# Mutations in a minibinder against a Bacteroidota thioredoxin

The target is a thioredoxin from Bacteroidota, possibly a single domain of the full protein.

Target sequence: MDWFQGSPQELEDAVSGSPISAFYISTENCNVCNSLRPKIVEFFSEKFPDVHLTIFRSELYPRWSAQNSIFTAPVLLIFADGKEAMRFGRSISFSELEEKLDRLQELMG

Starting binder sequence: SPVARETLRIIDRILEKIKQLPRKKALAVLRSIDQVLTDMKEHPEHLGEDLYQVELMERYVKILIEEAQ

Folding the sequences together gives this model.
């Protein structure tokens, strides 16, 4: 999974680029972010391949980060139809995430 | 620093709800938070590893202040 390298506008466009869009936000020198990232990538690729996952460092997109209240890291942010639906910090439960994403897909389907 | 980390957790919780405040109140709260972060940086030796987080949070708070003015 490659780090997002587009423009700030392309990052904003990605919010509505799929019915459900996921963002995993990290910072520089964040050991927890680095440890959690492969688990996030595996989770979406295996269980929710239709959800587009974007991964970036908040320092490279400071206005987007501030506007979306990303003041710490890591954060997993889920948008549904361009609106924030879920937000998880460093203590993510993958069973809770799966349950909520299943429900969200049902509501949207 | 346990004290610094607790302060940053409190600030983060306030910032999560900032969009629910009227613009004038949000600006006043943001300026108060900016002052707290500035005060923390006056003694960076007390921050240690938390200094990066303080600087990052201050950067983003200043963006929000600029946009709310």
């Amino acid at each position: 999974m490659d780090w997002f390298q587009g423009s700030p506008q392309e990052l904003e466009d990605a919010v509505s680029g799929s019915p459900i869009s996921a963002f995993y936000i990290s910072t520089e020198n964040c050991n927890v972010c680095n440890s959690l990232r492969p688990k996030i990538v595996e989770f979406f690729s295996e269980k929710f391949p239709d959800v587009h996952l974007t991964i970036f460092r908040s320092e490279l997109y400071p206005r987007w980060s501030a506007q979306n209240s990303i003041f710490t890291a890591p954060v997993l942010l889920i948008f549904a139809d361009g609106k924030e639906a879920m937000r998880f910090g460093r203590s993510i439960s993958f069973s809770e995430l799966e349950e909520k994403l299943d429900r969200l897909q049902e509501l949207m389907g | 620093s346990p004290v610094a980390r607790e302060t940053l957790r409190i600030i983060d919780r306030i910032l999560e709800k900032i969009k629910q405040l009227p613009r004038k109140k949000a600006l006043a709260v943001l300026r108060s938070i900016d002052q707290v972060l500035t005060d923390m940086k006056e003694h960076p030796e007390h921050l240690g590893e938390d200094l990066y987080q303080v600087e990052l949070m201050e950067r983003y708070v200043k963006i929000l202040i600029e946009e709310a003015q």

All structures and effects on binding described here are computed, so they are plausible estimates rather than experimental measurements.

## Candidate 1: K19L

In the starting design, which is the initial reference, K19 on binder helix 1 hydrogen-bonds to the backbone of target Q67. Replacing it with leucine is predicted to weaken binding greatly, and no reliable bound arrangement emerges. Leucine cannot donate a side-chain hydrogen bond, so the loss of this polar link is a plausible cause. K19 is retained.

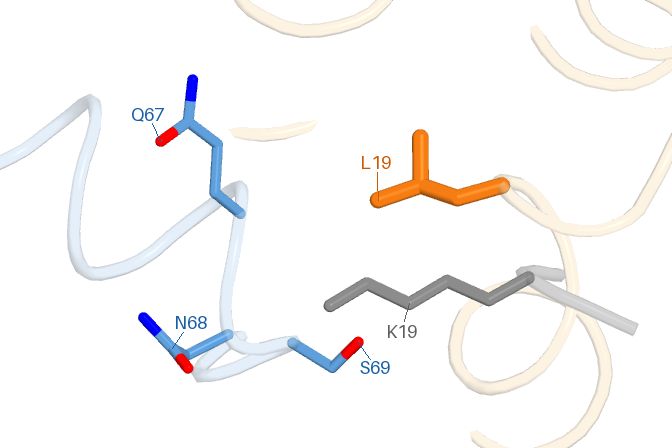
K19L near target Q67, N68 and S69, with the old side chain in gray, the new one in orange and target residues in blue. Here and below, any dashes link polar atoms that lie close in one sampled model; the discussion ignores those that don't recur across predictions.

## Candidate 2: I63L

I63, on binder helix 3, rests against target P62, R63 and A66. With leucine in its place the design ranks far worse and cannot be placed on the target with confidence. The two side chains are the same size but branch at different carbons, which suggests that this site depends on shape as well as hydrophobicity. The reference is unchanged.

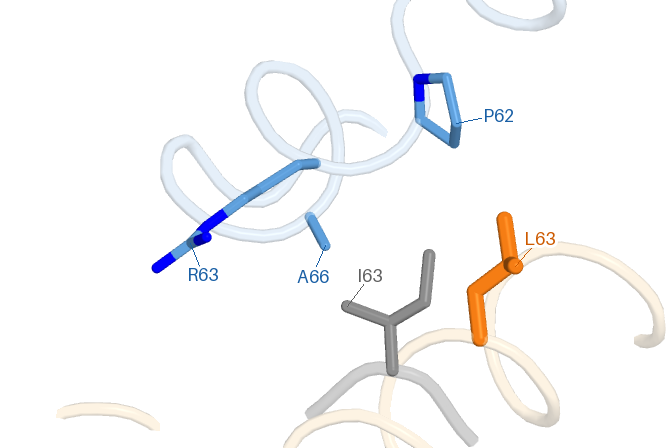
I63L beside target P62, R63 and A66.

## Candidate 3: Y60L

Y60 on binder helix 3 hydrogen-bonds to target S58 and to the backbone of S58 and E59, and it lies against S58, P62, S65, A66 and F71. Mutation to leucine leaves predicted affinity about the same. L60 gives up the hydrogen bonds but still meets target P62, A66 and F71, so nonpolar contact may be enough in this background. The mutation is not adopted.

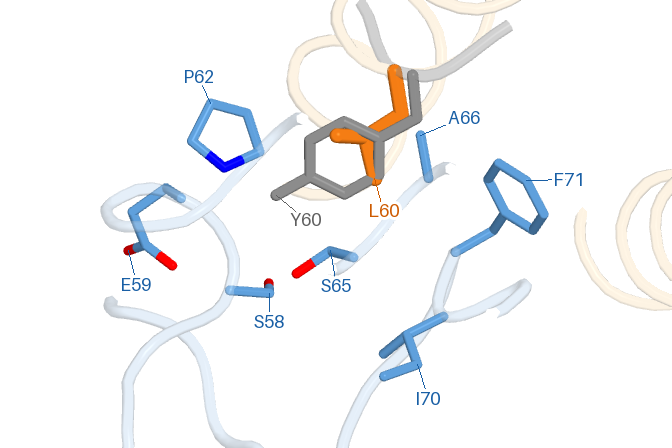
Y60L among target S58, E59, P62, S65, A66 and F71.

## Candidate 4: D12N

D12 on binder helix 1 only grazes target F71 and T72. Exchanging it for asparagine is expected to help substantially. N12 settles against target T72, while contact with target Q67 increases at binder K19 and decreases at binder E67. A neutral amide probably suits this uncharged stretch of loop better than a carboxylate, which is costly to shield from water. The D12N design becomes the reference.

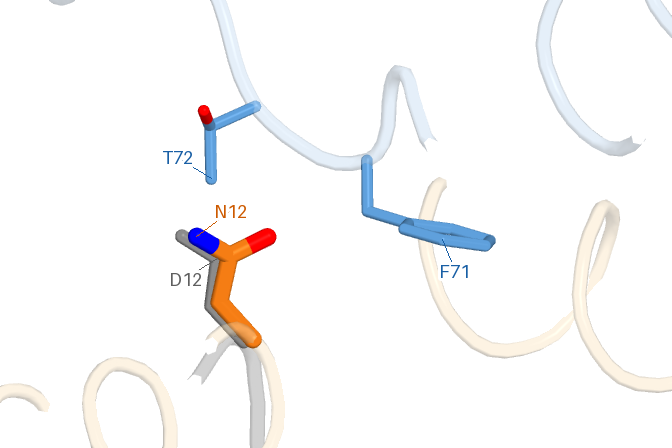
D12N next to target F71 and T72.

## Candidate 5: K19T

Binder K19 now both leans on target Q67 and hydrogen-bonds to its backbone. Predicted affinity decreases sharply when it becomes threonine, and the binding mode is left uncertain. Threonine can donate a hydrogen bond but is much shorter than lysine. Taken with K19L, this suggests that the position needs reach as well as a donor at this stage, and lysine stays.

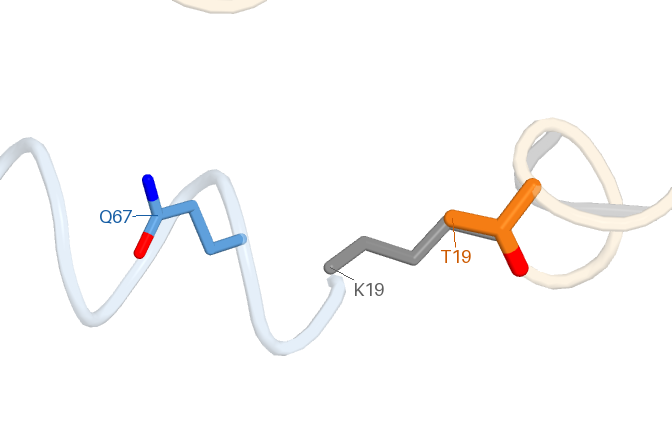
K19T near target Q67, with the variant superimposed on the earlier design's pose.

## Candidate 6: Q53Y

Q53 on binder helix 3 hydrogen-bonds to the backbone of target F71 and sits against T72. A tyrosine here is predicted to weaken binding considerably. Y53 instead contacts and hydrogen-bonds to target T27, and the packing around target Q67 shifts from binder K19 back to E67. The new bond apparently does not make up for the lost hold on the F71 loop, and the candidate is set aside.

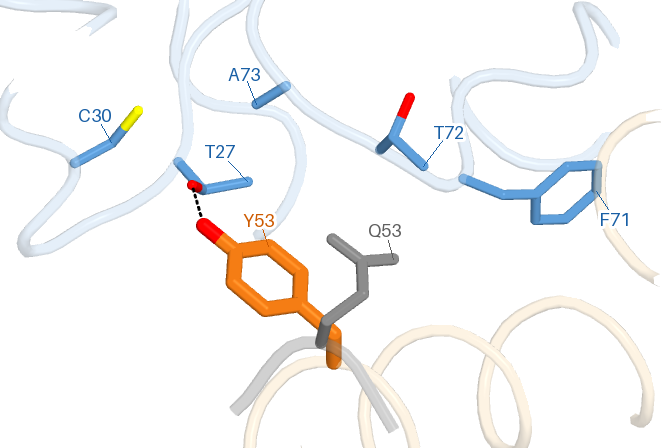
Q53Y with target T27, C30, F71, T72 and A73.

## Candidate 7: Q53E

Glutamate keeps the shape of binder Q53 but adds a negative charge where the amide meets the target's F71 backbone and T72. The candidate ranks worse. E53 loses the hydrogen bond and only brushes target T72. A carboxylate cannot donate to a backbone carbonyl, so both mutations at this position are consistent with a preference for a neutral amide that can engage the loop. Q53 remains.

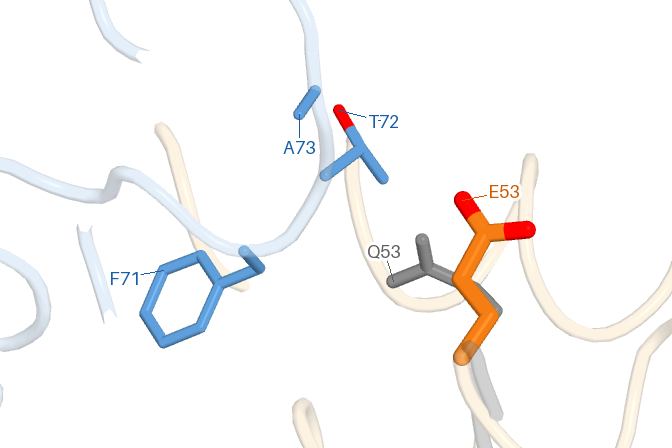
Q53E beside target F71, T72 and A73.

## Candidate 8: E67D

E67 on binder helix 3 lies against target R63, forms a salt bridge with it and hydrogen-bonds to target Q67. Shortening it to aspartate is expected to make little difference. D67 packs less against the arginine but preserves both polar interactions, which probably explains the tolerance. The reference keeps E67.

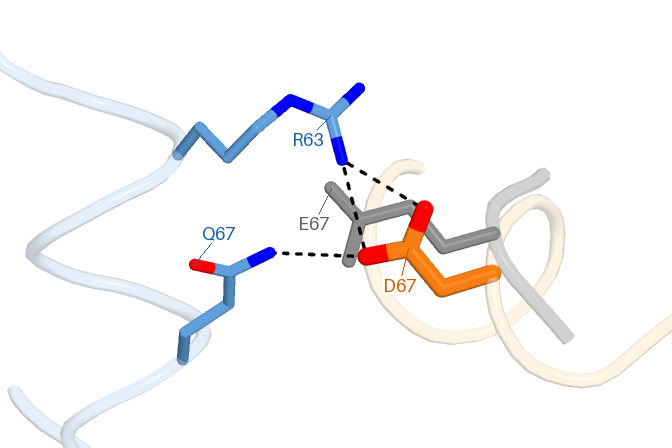
E67D facing target R63 and Q67.

## Candidate 9: Y52F

Y52 on binder helix 3 hydrogen-bonds to target E59, and phenylalanine removes its hydroxyl group. Predicted affinity decreases. F52 makes only marginal contact with target T27, E28 and E59. Binder K19 also stops packing against target Q67, as does binder Q53 against target T72. This polar edge of the site seems to favor a side chain that can hydrogen-bond, and tyrosine is kept.

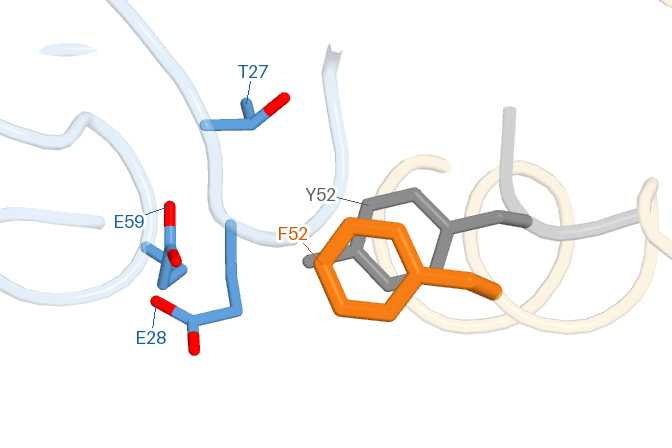
Y52F near target T27, E28 and E59.

## Candidate 10: I63V

Binder I63 contacts target P62 and R63 in the current reference. Trimming it to valine is expected to hurt badly, and the model finds no convincing placement for the binder. Valine retains the branching of isoleucine but is one carbon smaller, whereas leucine retained the size alone. Both features therefore appear to matter, and the reference stands.

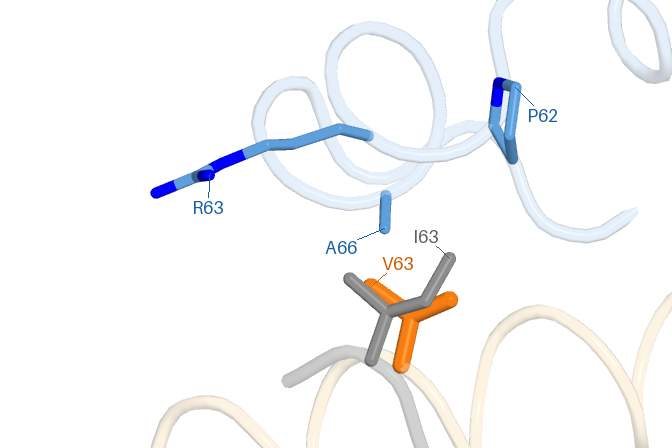
I63V against target P62, R63 and A66.

## Candidate 11: Y60L

This mutation returns in the D12N background, where binder Y60 still hydrogen-bonds to target S58 and the E59 backbone and touches P62, S65, A66 and F71. Here the candidate ranks far worse and is not kept. L60 meets the same target residues as in candidate 3, but two contacts that came with the D12N background disappear: binder K19 packing on target Q67, and binder Q53 on target T72. Leucine may undo the fit gained with N12, although its own contacts do not explain the difference.

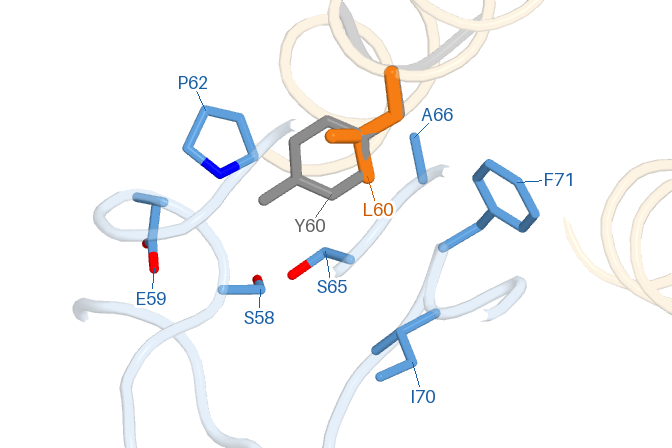
Y60L in the D12N background, with target S58, E59, P62, S65, A66 and F71.

## Candidate 12: Y60I

Isoleucine is next to replace binder Y60, which spans the target surface from S58 to F71. The mutation is predicted to strengthen binding. I60 nestles against target S65, A66 and F71, and the surrounding interface rearranges. Binder Y52 leaves target E59 for T27, N29 and C30, while binder Q53 loses its bond to the target F71 backbone and binder K19 its packing on target Q67.

The tyrosine's hydrogen bonds are evidently dispensable. Since leucine gives no such gain, the benefit may come from the particular way isoleucine lets helix 3 settle. D12N/Y60I becomes the reference.

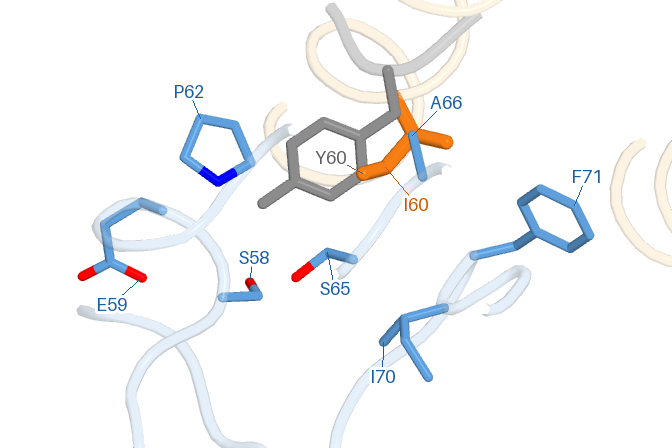
Y60I with target S58, E59, P62, S65, A66 and F71.

## Candidate 13: E67D

In the rearranged interface, binder E67 interacts with the target only through its salt bridge to R63. With aspartate, predicted affinity increases. D67 keeps the salt bridge, binder N12 gains contact with target F71 and a hydrogen bond to T72, and binder L56 reaches target S58. Binder Y52 lets go of target T27, C30 and the A73 backbone.

The shorter acid may hold the arginine at a spacing that suits the new fit, which could explain why it made no difference in candidate 8. The reference is now D12N/Y60I/E67D.

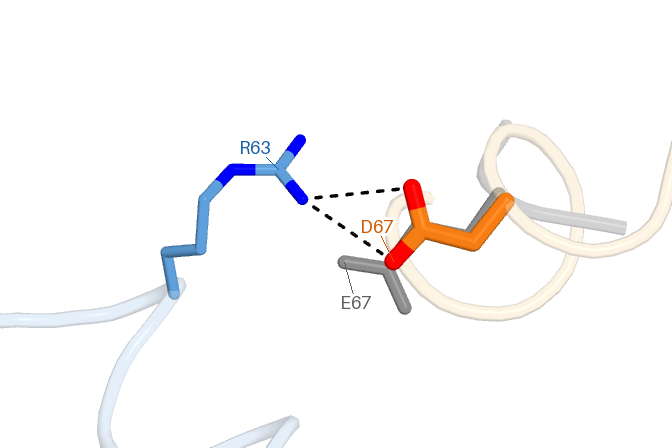
E67D opposite target R63.

## Candidate 14: M57V

M57 on binder helix 3 lies against the ring of target F71. Substituting valine is expected to hurt severely. V57 hardly reaches the ring, binder N12 loses its hydrogen bond to target T72, and binder I60 parts from target P62. A new salt bridge between binder E66 and target R63 does not compensate. The long, flexible methionine probably covers F71 in a way that valine cannot, and it is retained.

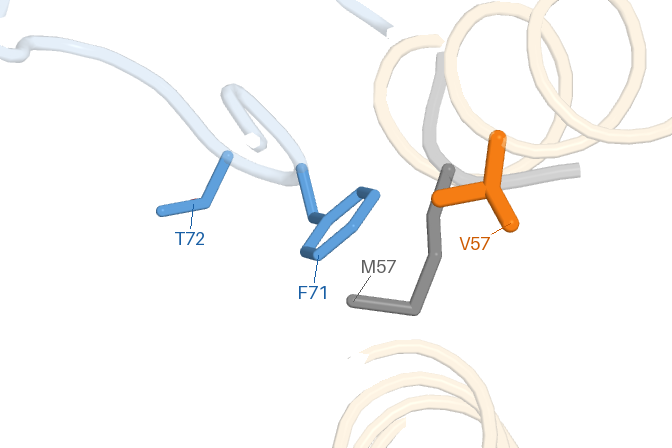
M57V beside target F71 and T72.

## Candidate 15: I60S

Binder I60, which now touches target P62, A66 and F71, is changed to the small, polar serine. The design ranks better. S60 stays in contact with target A66 and F71 and hydrogen-bonds to the backbone of I70. Binder L56 gains target T27 and A73, and binder M57 forms a main-chain hydrogen bond with target F71, although binder N12 no longer packs on that residue.

Serine likely lets helix 3 approach the loop more closely while satisfying a backbone polar group. Size alone does not explain this position, given the results for leucine. D12N/Y60S/E67D, written relative to the starting design, becomes the reference.

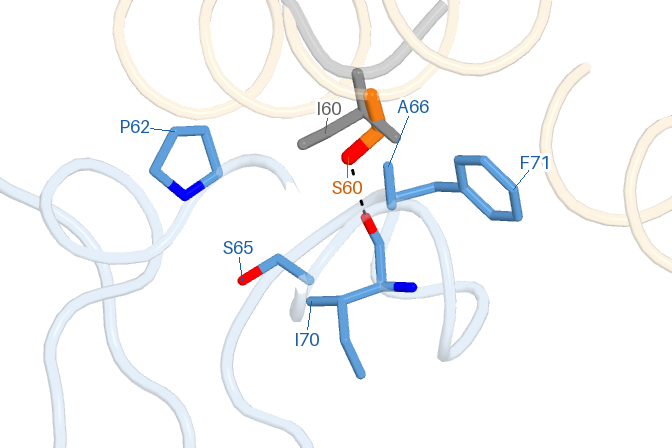
I60S among target P62, S65, A66, I70 and F71.

## Candidate 16: E66D

E66 on binder helix 3 makes only glancing contact with target R63. Predicted affinity is essentially unchanged with aspartate, which has no persistent contact with the target. Binder D67 already pairs with the arginine, so this neighboring acid probably contributes little. E66 is left in place.

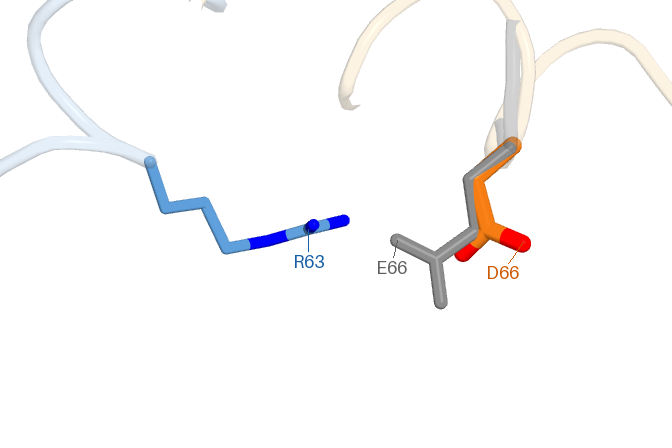
E66D near target R63.

## Candidate 17: L56K

L56 on binder helix 3 is enclosed by target T27, F71, T72 and A73. Introducing lysine is predicted to weaken binding drastically. The binder adopts a different pose, in which K56 hydrogen-bonds to the backbone of target Q67 and touches E84. The original niche offers no acidic partner for a buried positive charge, which may be why it is abandoned. The reference keeps leucine.

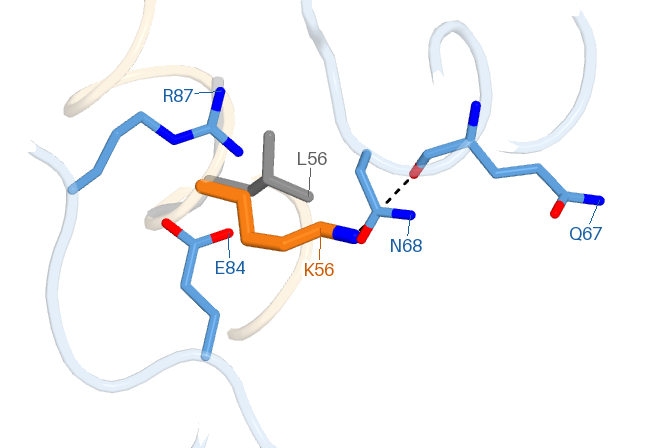
L56K with target Q67, N68, E84 and R87, showing the old binder superimposed on the new pose.

## Candidate 18: E49R

E49 on binder helix 3 touches and hydrogen-bonds to target N31. With its charge reversed by arginine, the design ranks about the same. R49 still contacts N31 without the hydrogen bond, and binder V61 picks up contact with target F71. A peripheral position facing a neutral residue plausibly accepts either charge. The mutation is not carried forward.

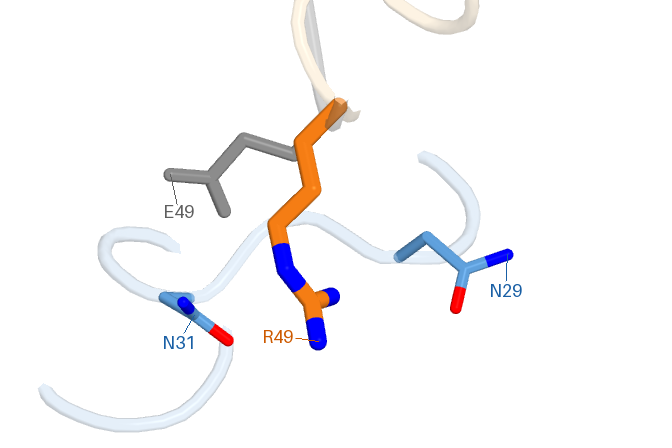
E49R next to target N29 and N31.

## Candidate 19: Y52N

Binder Y52 now lies along target E28 and N29 and hydrogen-bonds to N29. Asparagine is expected neither to help nor to hurt appreciably. N52 hydrogen-bonds to the backbone of target E28, while binder E49 stops packing against target N31. Together with Y52F, tested in an earlier background, this suggests that hydrogen bonding matters more here than an aromatic ring. The reference is unchanged.

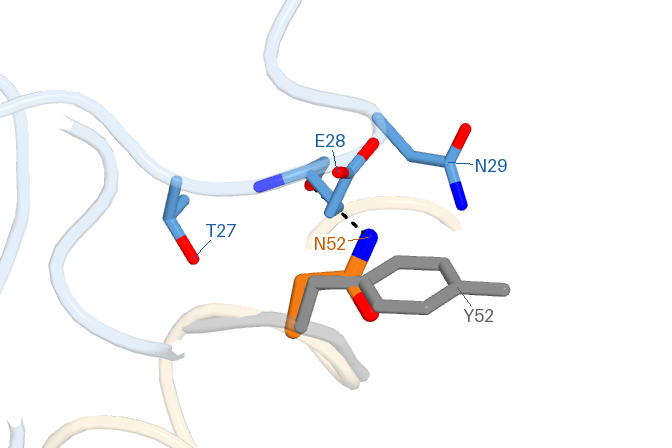
Y52N with target T27, E28 and N29.

## Final design

The best design overall is candidate 15, which carries D12N/Y60S/E67D. It ranks far better than the starting design, and its interface is predicted with confidence.

Final binder sequence: SPVARETLRIINRILEKIKQLPRKKALAVLRSIDQVLTDMKEHPEHLGEDLYQVELMERSVKILIEDAQ

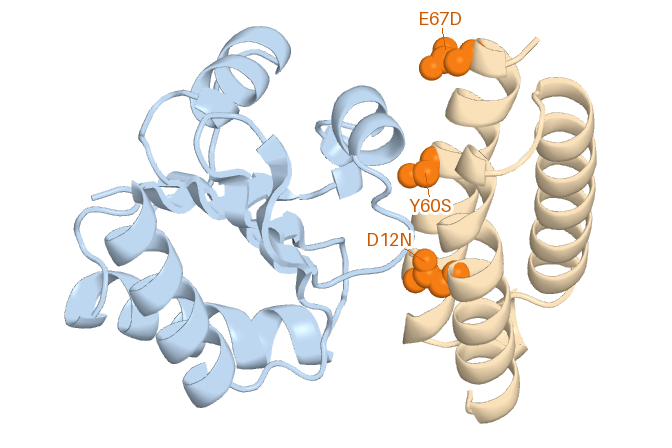
The final complex, with the target in pale blue, the binder in pale orange and the side chains that differ from the start as orange spheres.

## What the predictions favor against this target

The modelled interface centers on the target loop from I70 to A73, with binder L15, L56, M57, S60 and L64 gathered around target F71. The predictions favor a nonpolar leucine at binder position 56 and a long methionine at 57, and disfavor a charge at the former or a short, branched side chain at the latter. L15 and L64 are untested. Neutral polar groups suit the loop's backbone and T72, namely asparagine at binder position 12, glutamine at 53 and serine at 60. Acids at 12 and 53, and tyrosine at 53, are best avoided.

On the adjacent target helix, P62, R63 and A66 favor isoleucine at binder position 63, where even leucine and valine fare poorly. Target R63 pairs with an acid at binder position 67, preferably aspartate in the later interface. Lysine is favored over leucine or threonine at binder position 19, although it is not among the final contacts.

The periphery is more permissive. Binder positions 49 and 66 tolerate the changes tested, and position 52 appears mainly to need a hydrogen-bonding group. These predicted preferences depend on context, as Y60L and E67D each give different outcomes in different backgrounds.